User: The target is an HTH hxlR-type domain-containing protein: MLLPSDPGRGVFHSRWDIEIIALGLMGECRFGDFQRRLGISRKVLSERLRQLVAEDFFERRLYQARPPRYEYRLTPKGKALRVAIAAMAAWVREWRPGLEDSWLIEPHE

The starting antibody Fv, numbered sequentially along each chain, is: VH: QVHLQQSGAELLRPGTSVKMSCKASGYTFTDYAMGWTKQRPGHGLEWIGDIDPSDGDVNYNEKFKGKATLTADKSSSTAYMQFSSLTSEDSAIYYCARVKSHGDRIYRYDYWGQGTSVTVSS VL: DIILTQDELSNPVTSGESVSISCRSSKSLVDDLGFKFINWFLQRPGQSPQLLIYLASYRGSGVSDRFSGSGSGTDFTLEISRVKAEDVGVYYCQQTFELPLTFGGGTKLEIK

Computed backbone of the complex, before any changes:
């Protein structure tokens, strides 16, 4: 996780941000699916997704009007992290065998 | 660098029409919507509508439907707004602004043109 | 239509001080997922508006960290710390919760 020198200008604000982006790269797009895969509270996930949408890693798309239901789709900015996330996954496979959980981080190269 | 260059000031008679332009540079024109805003002294800012230049789809403020027509020309990266049946109430500064969407109802108007002053003499 | 009300500042502000600008909405601007659909703009004299804050609290690109936004429900605030001469102008809030998009009437900041 990168810590910014200026508040509100950081790339990541929580350890969950990279994991949410990784799940998005794996095709997850719905709140309930993110929550189930991460095992975190609705409050925590909601806060992380709002931050990620505000920082243009995801966009929030309405897919049902009544009642309103939303998907969270990676933007080009979010998808561009694929290479960095794949490098991190490769490092985990080599240096922390047994810690790797392929349902959270997938190598794509 | 993102830049929006608006057409020059207009002095017009009531009952005529005007078409003003907003030429975009420094980004892919069809990737962002273009919004239009009216500013009259003492009346603040009023949203007119947003156009998606990729398909020409427009969201109008109902107040301006039939009055304003938003169009876009992809080949010149230029958005246009035409006003018909001008009255003195149309005297204002009109701004274009690029719209970055983060999804449903999440819009930020991140770059603005310099404004086009329209004066309608009665 | 959603009406946004901005109060006037009663006096010019001393350079280097902090100021708070309020925006009150006729309707909540927060949805069930906690998104807060309000933006803030500065219009300096003779210039076009400049985005300062979106989604209530996120700074636009290149905006000084002296600007911060807060609030929820119907009540929102823009805070400006260490006010400088370049901060002079009119501050507008804007809601994007529902169409038509609407702006507040503006709050003029002057420095004495």
């Amino acid at each position: 996780m990168l810590l910014p020198s200026d508040p509100g200008r950081g790339v990541f604000h929580s350890r969950w941000d990279i994991e949410i982006i990784a799940l998005g790269l794996m095709g997850e797009c719905r709140f309930g699916d993110f929550q189930r895969r991460l095992g975190i509270s609705r409050k925590v996930l909601s806060e992380r997704l709002r931050q990620l949408v505000a920082e243009d890693f995801f966009e929030r798309r309405l897919y049902q009007a009544r009642p309103p239901r939303y998907e969270y789709r990676l933007t080009p900015k979010g998808k561009a992290l694929r290479v960095a996330i794949a490098a991190m996954a490769a490092w985990v496979r080599e240096w922390r065998p047994g810690l790797e959980d392929s349902w959270l981080i997938e190598p794509h190269e | 660098q993102v830049h929006l260059q608006q057409s020059g000031a207009e002095l017009l008679r009531p009952g005529t029409s005007v078409k003003m332009s907003c030429k975009a540079s420094g980004y892919t024109f069809t990737d962002y919507a273009m919004g239009w805003t009216k500013q009259r002294p003492g009346h603040g800012l009023e949203w007119i509508g947003d156009i998606d230049p990729s398909d020409g789809d427009v969201n109008y403020n109902e107040k301006f439907k039939g009055k304003a027509t938003l169009t876009a020309d992809k080949s010149s990266s230029t958005a246009y707004m035409q006003f018909s049946s001008l009255t003195s109430e149309d005297s204002a500064i009109y701004y274009c602004a690029r719209v970055k969407s983060h999804g449903d109802r999440i819009y930020r108007y991140d770059y603005w043109g310099q404004g086009t002053s329209v004066t309608v003499s009665s | 239509d959603i009406i946004l009300t901005q109060d006037e500042l009663s006096n010019p502000v001393t350079s280097g001080e902090s100021v708070s600008i309020s925006c009150r909405s006729s309707k909540s601007l927060v949805d069930d997922l906690g998104f807060k659909f309000i933006n803030w703009f500065l219009q300096r004299p003779g210039q076009s508006p400049q985005l300062l804050i979106y989604l209530a609290s996120y700074r636009g690109s290149g905006v000084s960290d002296r600007f911060s936004g807060s609030g929820s429900g119907t009540d929102f605030t823009l805070e400006i710390s260490r006010v400088k001469a370049e901060d002079v102008g009119v501050y507008y809030c804007q809601q994007t919760f529902e169409l038509p998009l609407t702006f507040g009437g503006g709050t003029k900041l002057e420095i004495k």

All structures and outcomes here are predictions, with no experiment behind them.

What happens with VL L33I+F37E?

Advisor: VL L33 hydrogen-bonds through its backbone to target R50, while VL F37 only grazes target R60. The calculation strongly disfavors this mutant and finds no reliable binding arrangement. Branching near the backbone or replacing an aromatic ring with a charge may disturb CDR-L1, but the two effects cannot be separated.

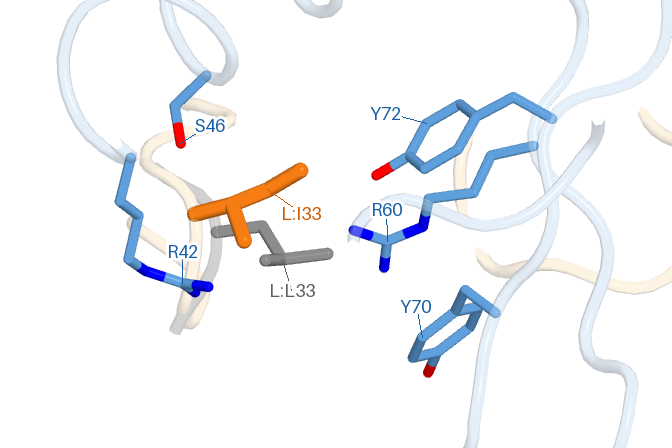
VL L33I is shown near target R42, S46, R60, Y70 and Y72, with the old side chain gray, the new one orange and target residues blue. Each close-up shows one of several predicted models, with close polar atoms joined by dashes; the discussion ignores those that don't recur across predictions.

User: What about VH D104T?

Advisor: In CDR-H3, VH D104 pairs its backbone with that of target R60, rests against target L62 and Y70, and hydrogen-bonds to that tyrosine. The mutant underperforms by a wide margin in silico, so the starting design remains the parent sequence. Its placement on the target is uncertain; perhaps this starting interface depends on the aspartate's hydrogen bond.

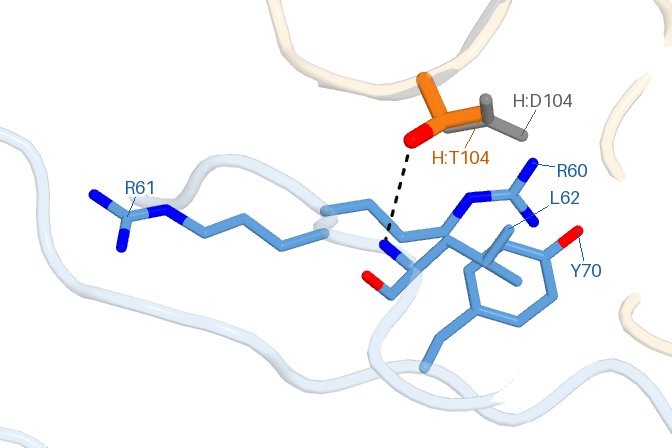
VH D104T is shown with target R60, R61, L62 and Y70.

User: How does VH H102L fare?

Advisor: VH H102, also in CDR-H3, hydrogen-bonds to the backbone of target V53, touches target A54 and D56, and pairs backbones with target R60. Leucine is favored by the calculation and enters the parent sequence. The bond to target V53 disappears while the other contacts persist, suggesting that nonpolar packing serves this spot better than a polar group that must shed water to bind.

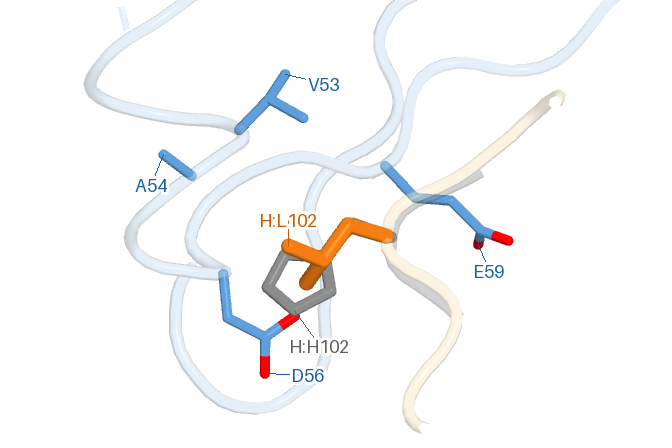
VH H102L appears beside target V53, A54, D56 and E59.

User: And VL L33E+F35M+Y58F?

Advisor: In the current parent sequence, VL L33 touches target F31 and bonds through its backbone to target R50. VL F35 lies against target R50, V53, R60 and Y72, and VL Y58 in CDR-L2 against target Q51 and A54. This mutant outperforms in silico, and all three mutations carry forward.

VL E33 still touches target F31, moves its backbone bond to target S46, and adds a salt bridge to target R60 and a hydrogen bond to target Y72. VL M35 keeps the same neighbors, and VL F58 also reaches target R50. Elsewhere, VH I106 meets target R60, and VL K36 settles against target R50 despite their like charges. Glutamate plausibly suits this arginine-rich surface, though no single mutation can take the credit.

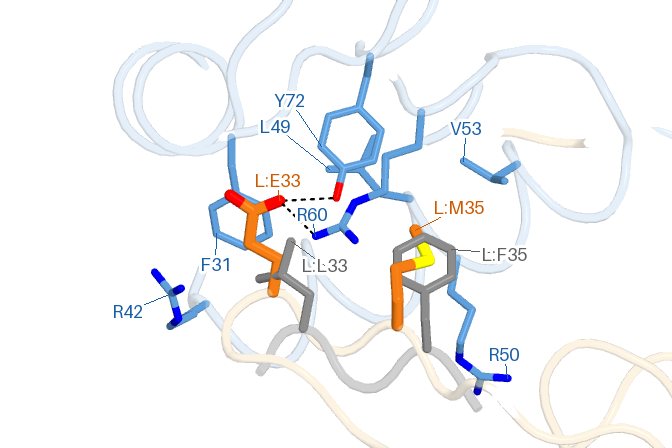
VL L33E+F35M is shown among target F31, R42, L49, R50, V53, R60 and Y72.

User: What does VH L102Q + VL E33H do?

Advisor: VH L102 contacts target A54 and D56 and the backbone of target R60; VL E33 engages target F31, S46, R60 and Y72. The pair is heavily disfavored by the calculation. VH Q102 trades its packing for hydrogen bonds to the backbone of target V53 and A54. VL H33 gains a hydrogen bond to target R42 but loses the salt bridge and the bond to target S46. The new hydrogen bonds apparently cannot replace the lost packing and charge pairing.

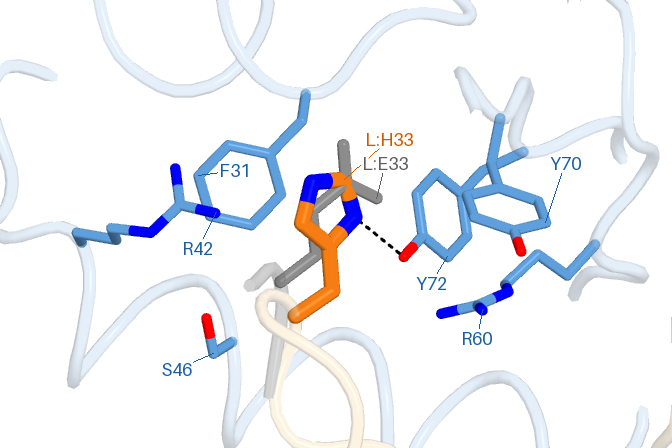
VL E33H is drawn with target F31, R42, S46, R60, Y70 and Y72.

User: How about VH D104M?

Advisor: VH D104 now pairs backbones with target R60 and leans on target L62 and Y70. Methionine underperforms in silico. It keeps the first two contacts but leaves target Y70, which also loses its hydrogen bond from VH R105. Those losses may outweigh new packing by VH I106 on target V53 and VL M35 on target L49, along with relief of the repulsion between VH R105 and target R60.

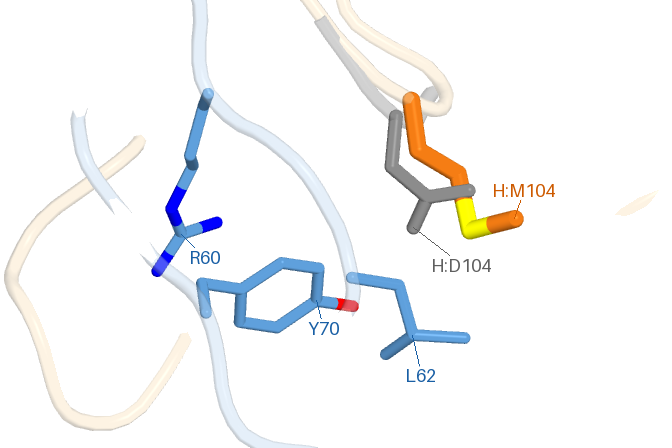
VH D104M appears with target R60, L62 and Y70.

User: What is predicted for VL D31F?

Advisor: VL D31, in CDR-L1, forms a salt bridge with target R60. The mutant falls far below the parent sequence in the calculation, and no dependable complex emerges. The likely cause is that a bulky, neutral ring cannot balance the arginine's charge.

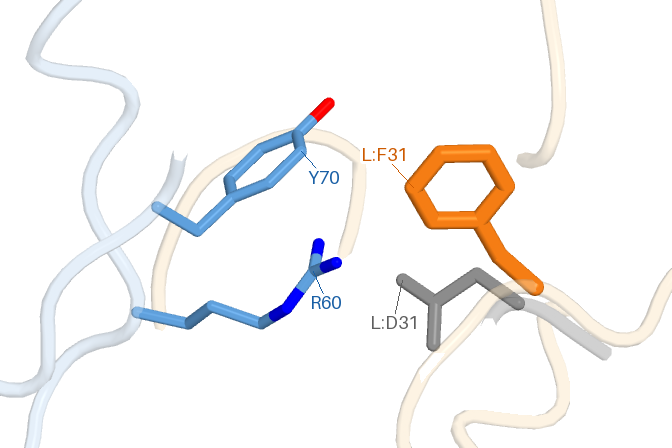
VL D31F is shown beside target R60 and Y70.

User: And VL D31E+S57P?

Advisor: VL D31 pairs with target R60, and VL S57 in CDR-L2 hydrogen-bonds to target R50. The calculation strongly disfavors the combination. Glutamate preserves the salt bridge, but proline hardly reaches target R50, which swaps a backbone bond from VL L55 for one from VL G34. Proline lacks a hydroxyl and constrains the loop, making it a plausible cause, although the longer acid may contribute.

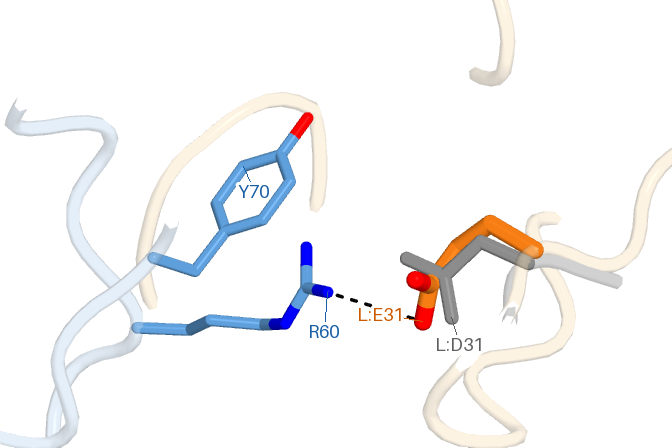
VL D31E is shown beside target R60 and Y70.

User: What comes of VH L102I+D104R + VL Y54L?

Advisor: Both VH residues pair with the backbone of target R60, with VH L102 touching target A54 and D56, and VH D104 target L62 and Y70. The framework residue VL Y54 rests on target A54 and hydrogen-bonds to its backbone. In silico, the mutant underperforms severely, and its contacts cannot be assigned reliably. Altered branching, a positive charge near target R60 and loss of the tyrosine could each be responsible.

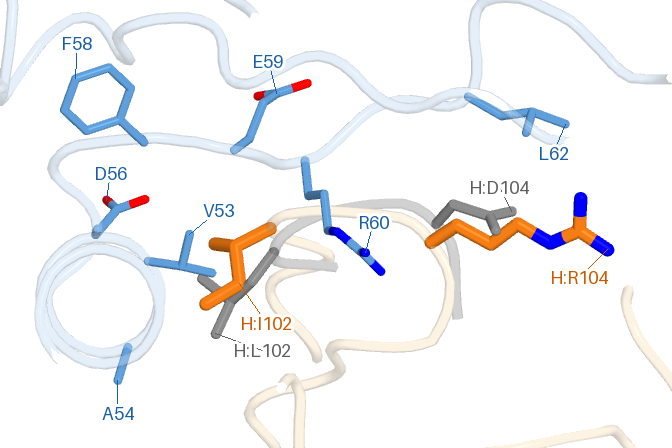
VH L102I+D104R is drawn with target V53, A54, D56, F58, E59, R60 and L62.

User: What about VH G103L + VL D31S?

Advisor: VH G103 only brushes target E59 and R60, while VL D31 makes its salt bridge. This mutant is sharply disfavored by the calculation, with no convincing docked structure. Serine removes the charge, and leucine may crowd or reshape CDR-H3 between its two backbone bonds to target R60.

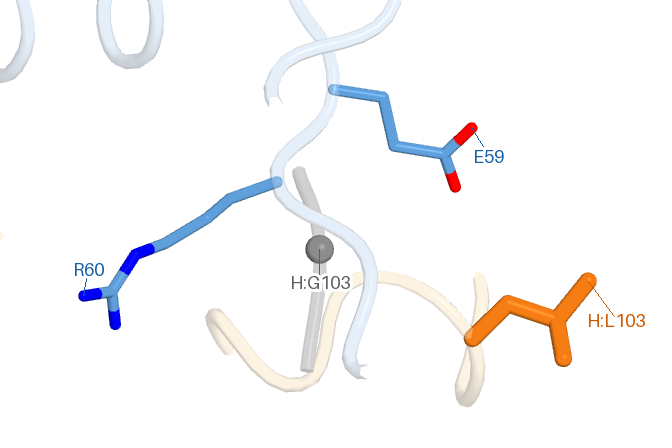
VH G103L is laid onto the parent sequence's pose near target E59 and R60.

User: How does VH G103H + VL D31W+F58Q compare?

Advisor: VH G103 skims target E59 and R60, VL D31 pairs with that arginine, and VL F58 covers target R50, Q51 and A54. The mutant greatly underperforms in silico, leaving its position unresolved. It again removes both the glycine and the acid, so the glutamine's own effect is unknown.

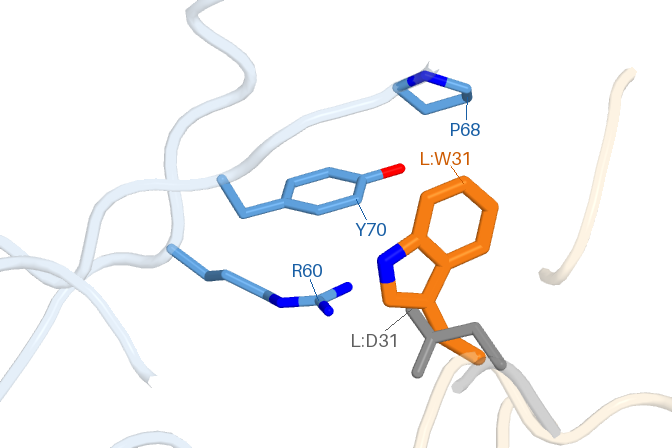
VL D31W is overlaid on the parent sequence's pose near target R60, P68 and Y70.

User: And VL S57R+F58I?

Advisor: VL S57 hydrogen-bonds to target R50, and VL F58 lies across target R50, Q51 and A54. The calculation disfavors this pair by a large margin and yields no trustworthy interface. Arginine may repel target R50, and isoleucine may cover the helix less well than a flat ring.

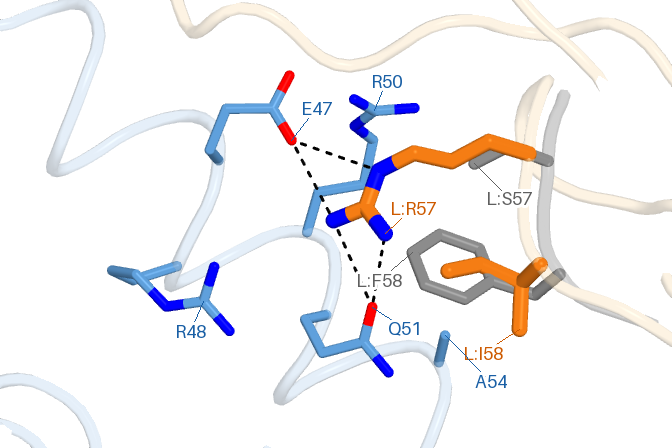
VL S57R+F58I appears with target E47, R48, R50, Q51 and A54.

User: What happens with VH A33L+D104T?

Advisor: VH A33, in CDR-H1, has no persistent target contact; VH D104 pairs backbones with target R60 and touches target L62 and Y70. Favored by the calculation, this mutant becomes the parent sequence.

VH T104 leaves target Y70, keeps the other contacts and adds a hydrogen bond to the backbone of target L62. VH R105 also no longer sits near the like charge of target R60. Since VH D104T alone is strongly disfavored in the starting design, threonine probably needs support from the intervening mutations or from VH L33. That leucine makes no lasting contact, so contacts do not explain any role it has.

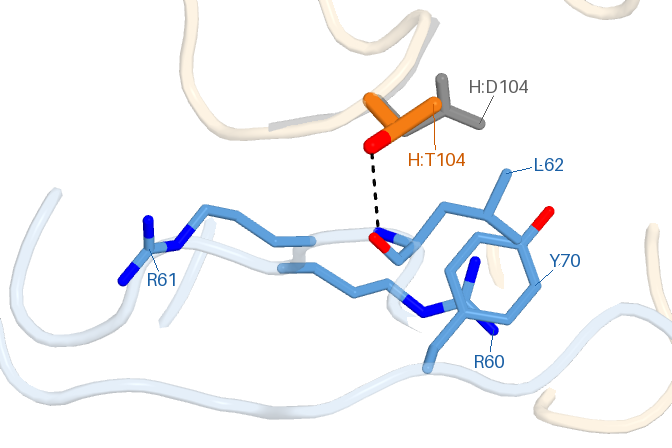
VH D104T is shown with target R60, R61, L62 and Y70.

User: What does VL L99K do?

Advisor: VL L99, in CDR-L3, does not consistently touch the target. The calculation rates the mutant about level, and the parent sequence stays. Lysine makes no stable contact either, which probably explains the tolerance.

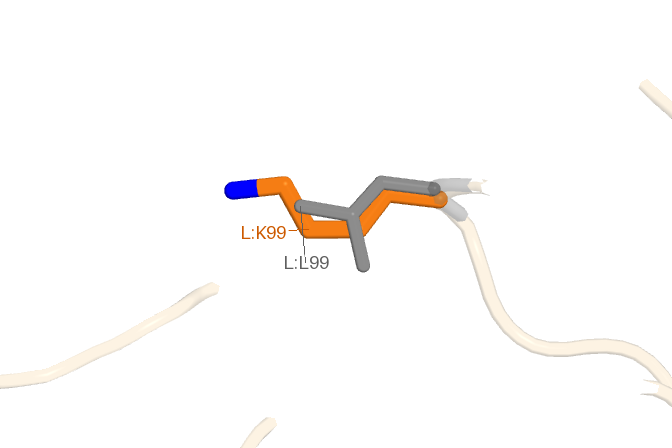
VL L99K is shown with no target residue close enough to draw.

User: How about VH S101K + VL S57T?

Advisor: VH S101, in CDR-H3, just grazes target E59, and VL S57 hydrogen-bonds to target R50. The result is essentially unchanged in silico, and neither mutation is kept. Lysine finds no regular partner despite the nearby acid, while threonine preserves the hydrogen bond.

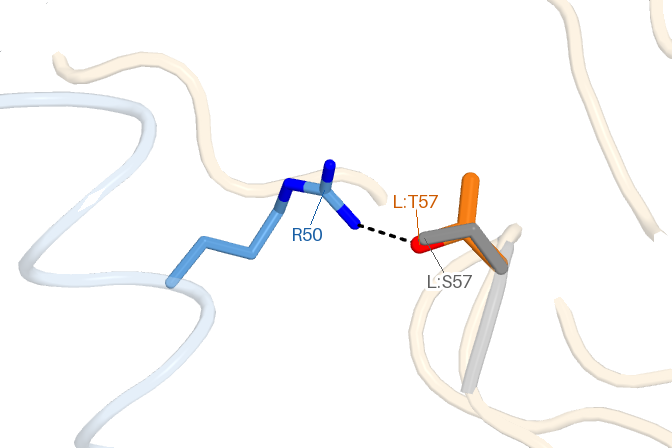
VL S57T appears beside target R50.

User: And VL S57T alone?

Advisor: VL S57 again starts with its hydrogen bond to target R50. The mutation is neither favored nor disfavored by the calculation, so serine stays. Threonine makes the same bond, suggesting that either small hydroxyl side chain serves.

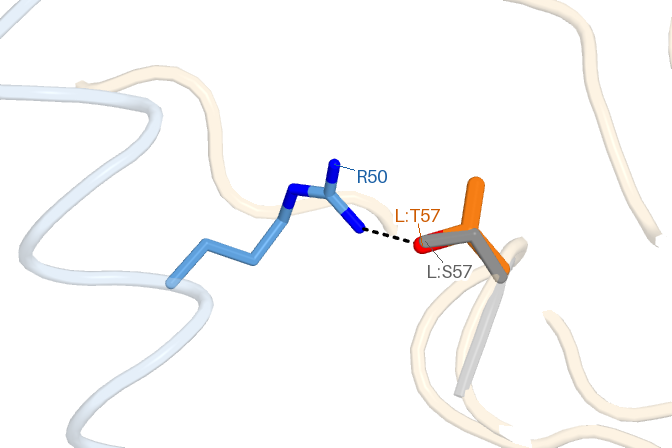
VL S57T is drawn with target R50.

User: Which design comes out best, and what does this target want from a binder?

Advisor: The best design carries VH A33L+H102L+D104T + VL L33E+F35M+Y58F. It far outperforms the start in silico, with a confidently predicted interface.

Its sequence is: VH: QVHLQQSGAELLRPGTSVKMSCKASGYTFTDYLMGWTKQRPGHGLEWIGDIDPSDGDVNYNEKFKGKATLTADKSSSTAYMQFSSLTSEDSAIYYCARVKSLGTRIYRYDYWGQGTSVTVSS VL: DIILTQDELSNPVTSGESVSISCRSSKSLVDDEGMKFINWFLQRPGQSPQLLIYLASFRGSGVSDRFSGSGSGTDFTLEISRVKAEDVGVYYCQQTFELPLTFGGGTKLEIK

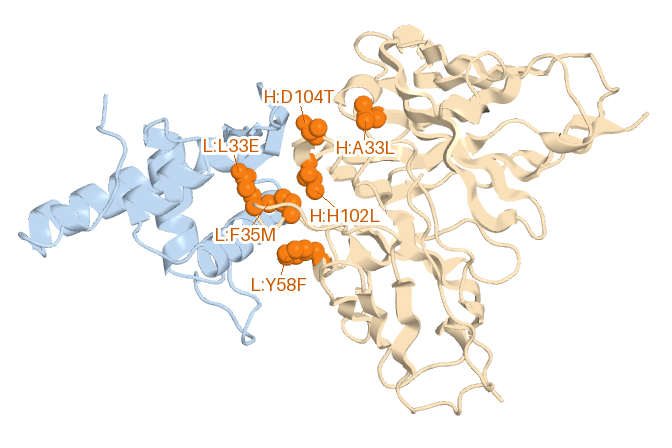
The whole final complex is shown with the target pale blue, the binder pale orange and side chains that differ from the start as orange spheres.

The predictions favor a binder that surrounds target R60, with acids at VL 31 and VL 33 forming salt bridges and the backbones of VH 102 and VH 104 pairing with its backbone. Nonpolar leucine is preferred at VH 102. Threonine at VH 104 bonds to target L62, but is favored only in the later background together with VH A33L. VH K100, never varied, adds a salt bridge to target D56.

Along the target helix bearing R50, V53 and A54, the favored design places nonpolar or aromatic side chains at VL M35, Y54, L55 and F58 and at VH I106, plus a small hydroxyl group at VL 57.

The predictions argue against removing the acid at VL 31 or placing methionine at VH 104. Less certainly, because these mutations come only in combinations, they also argue against enlarging VH G103, replacing VL E33, putting proline at VL 57, adding arginine near target R50 or R60, and giving up the rings at VL 37, 54 and 58.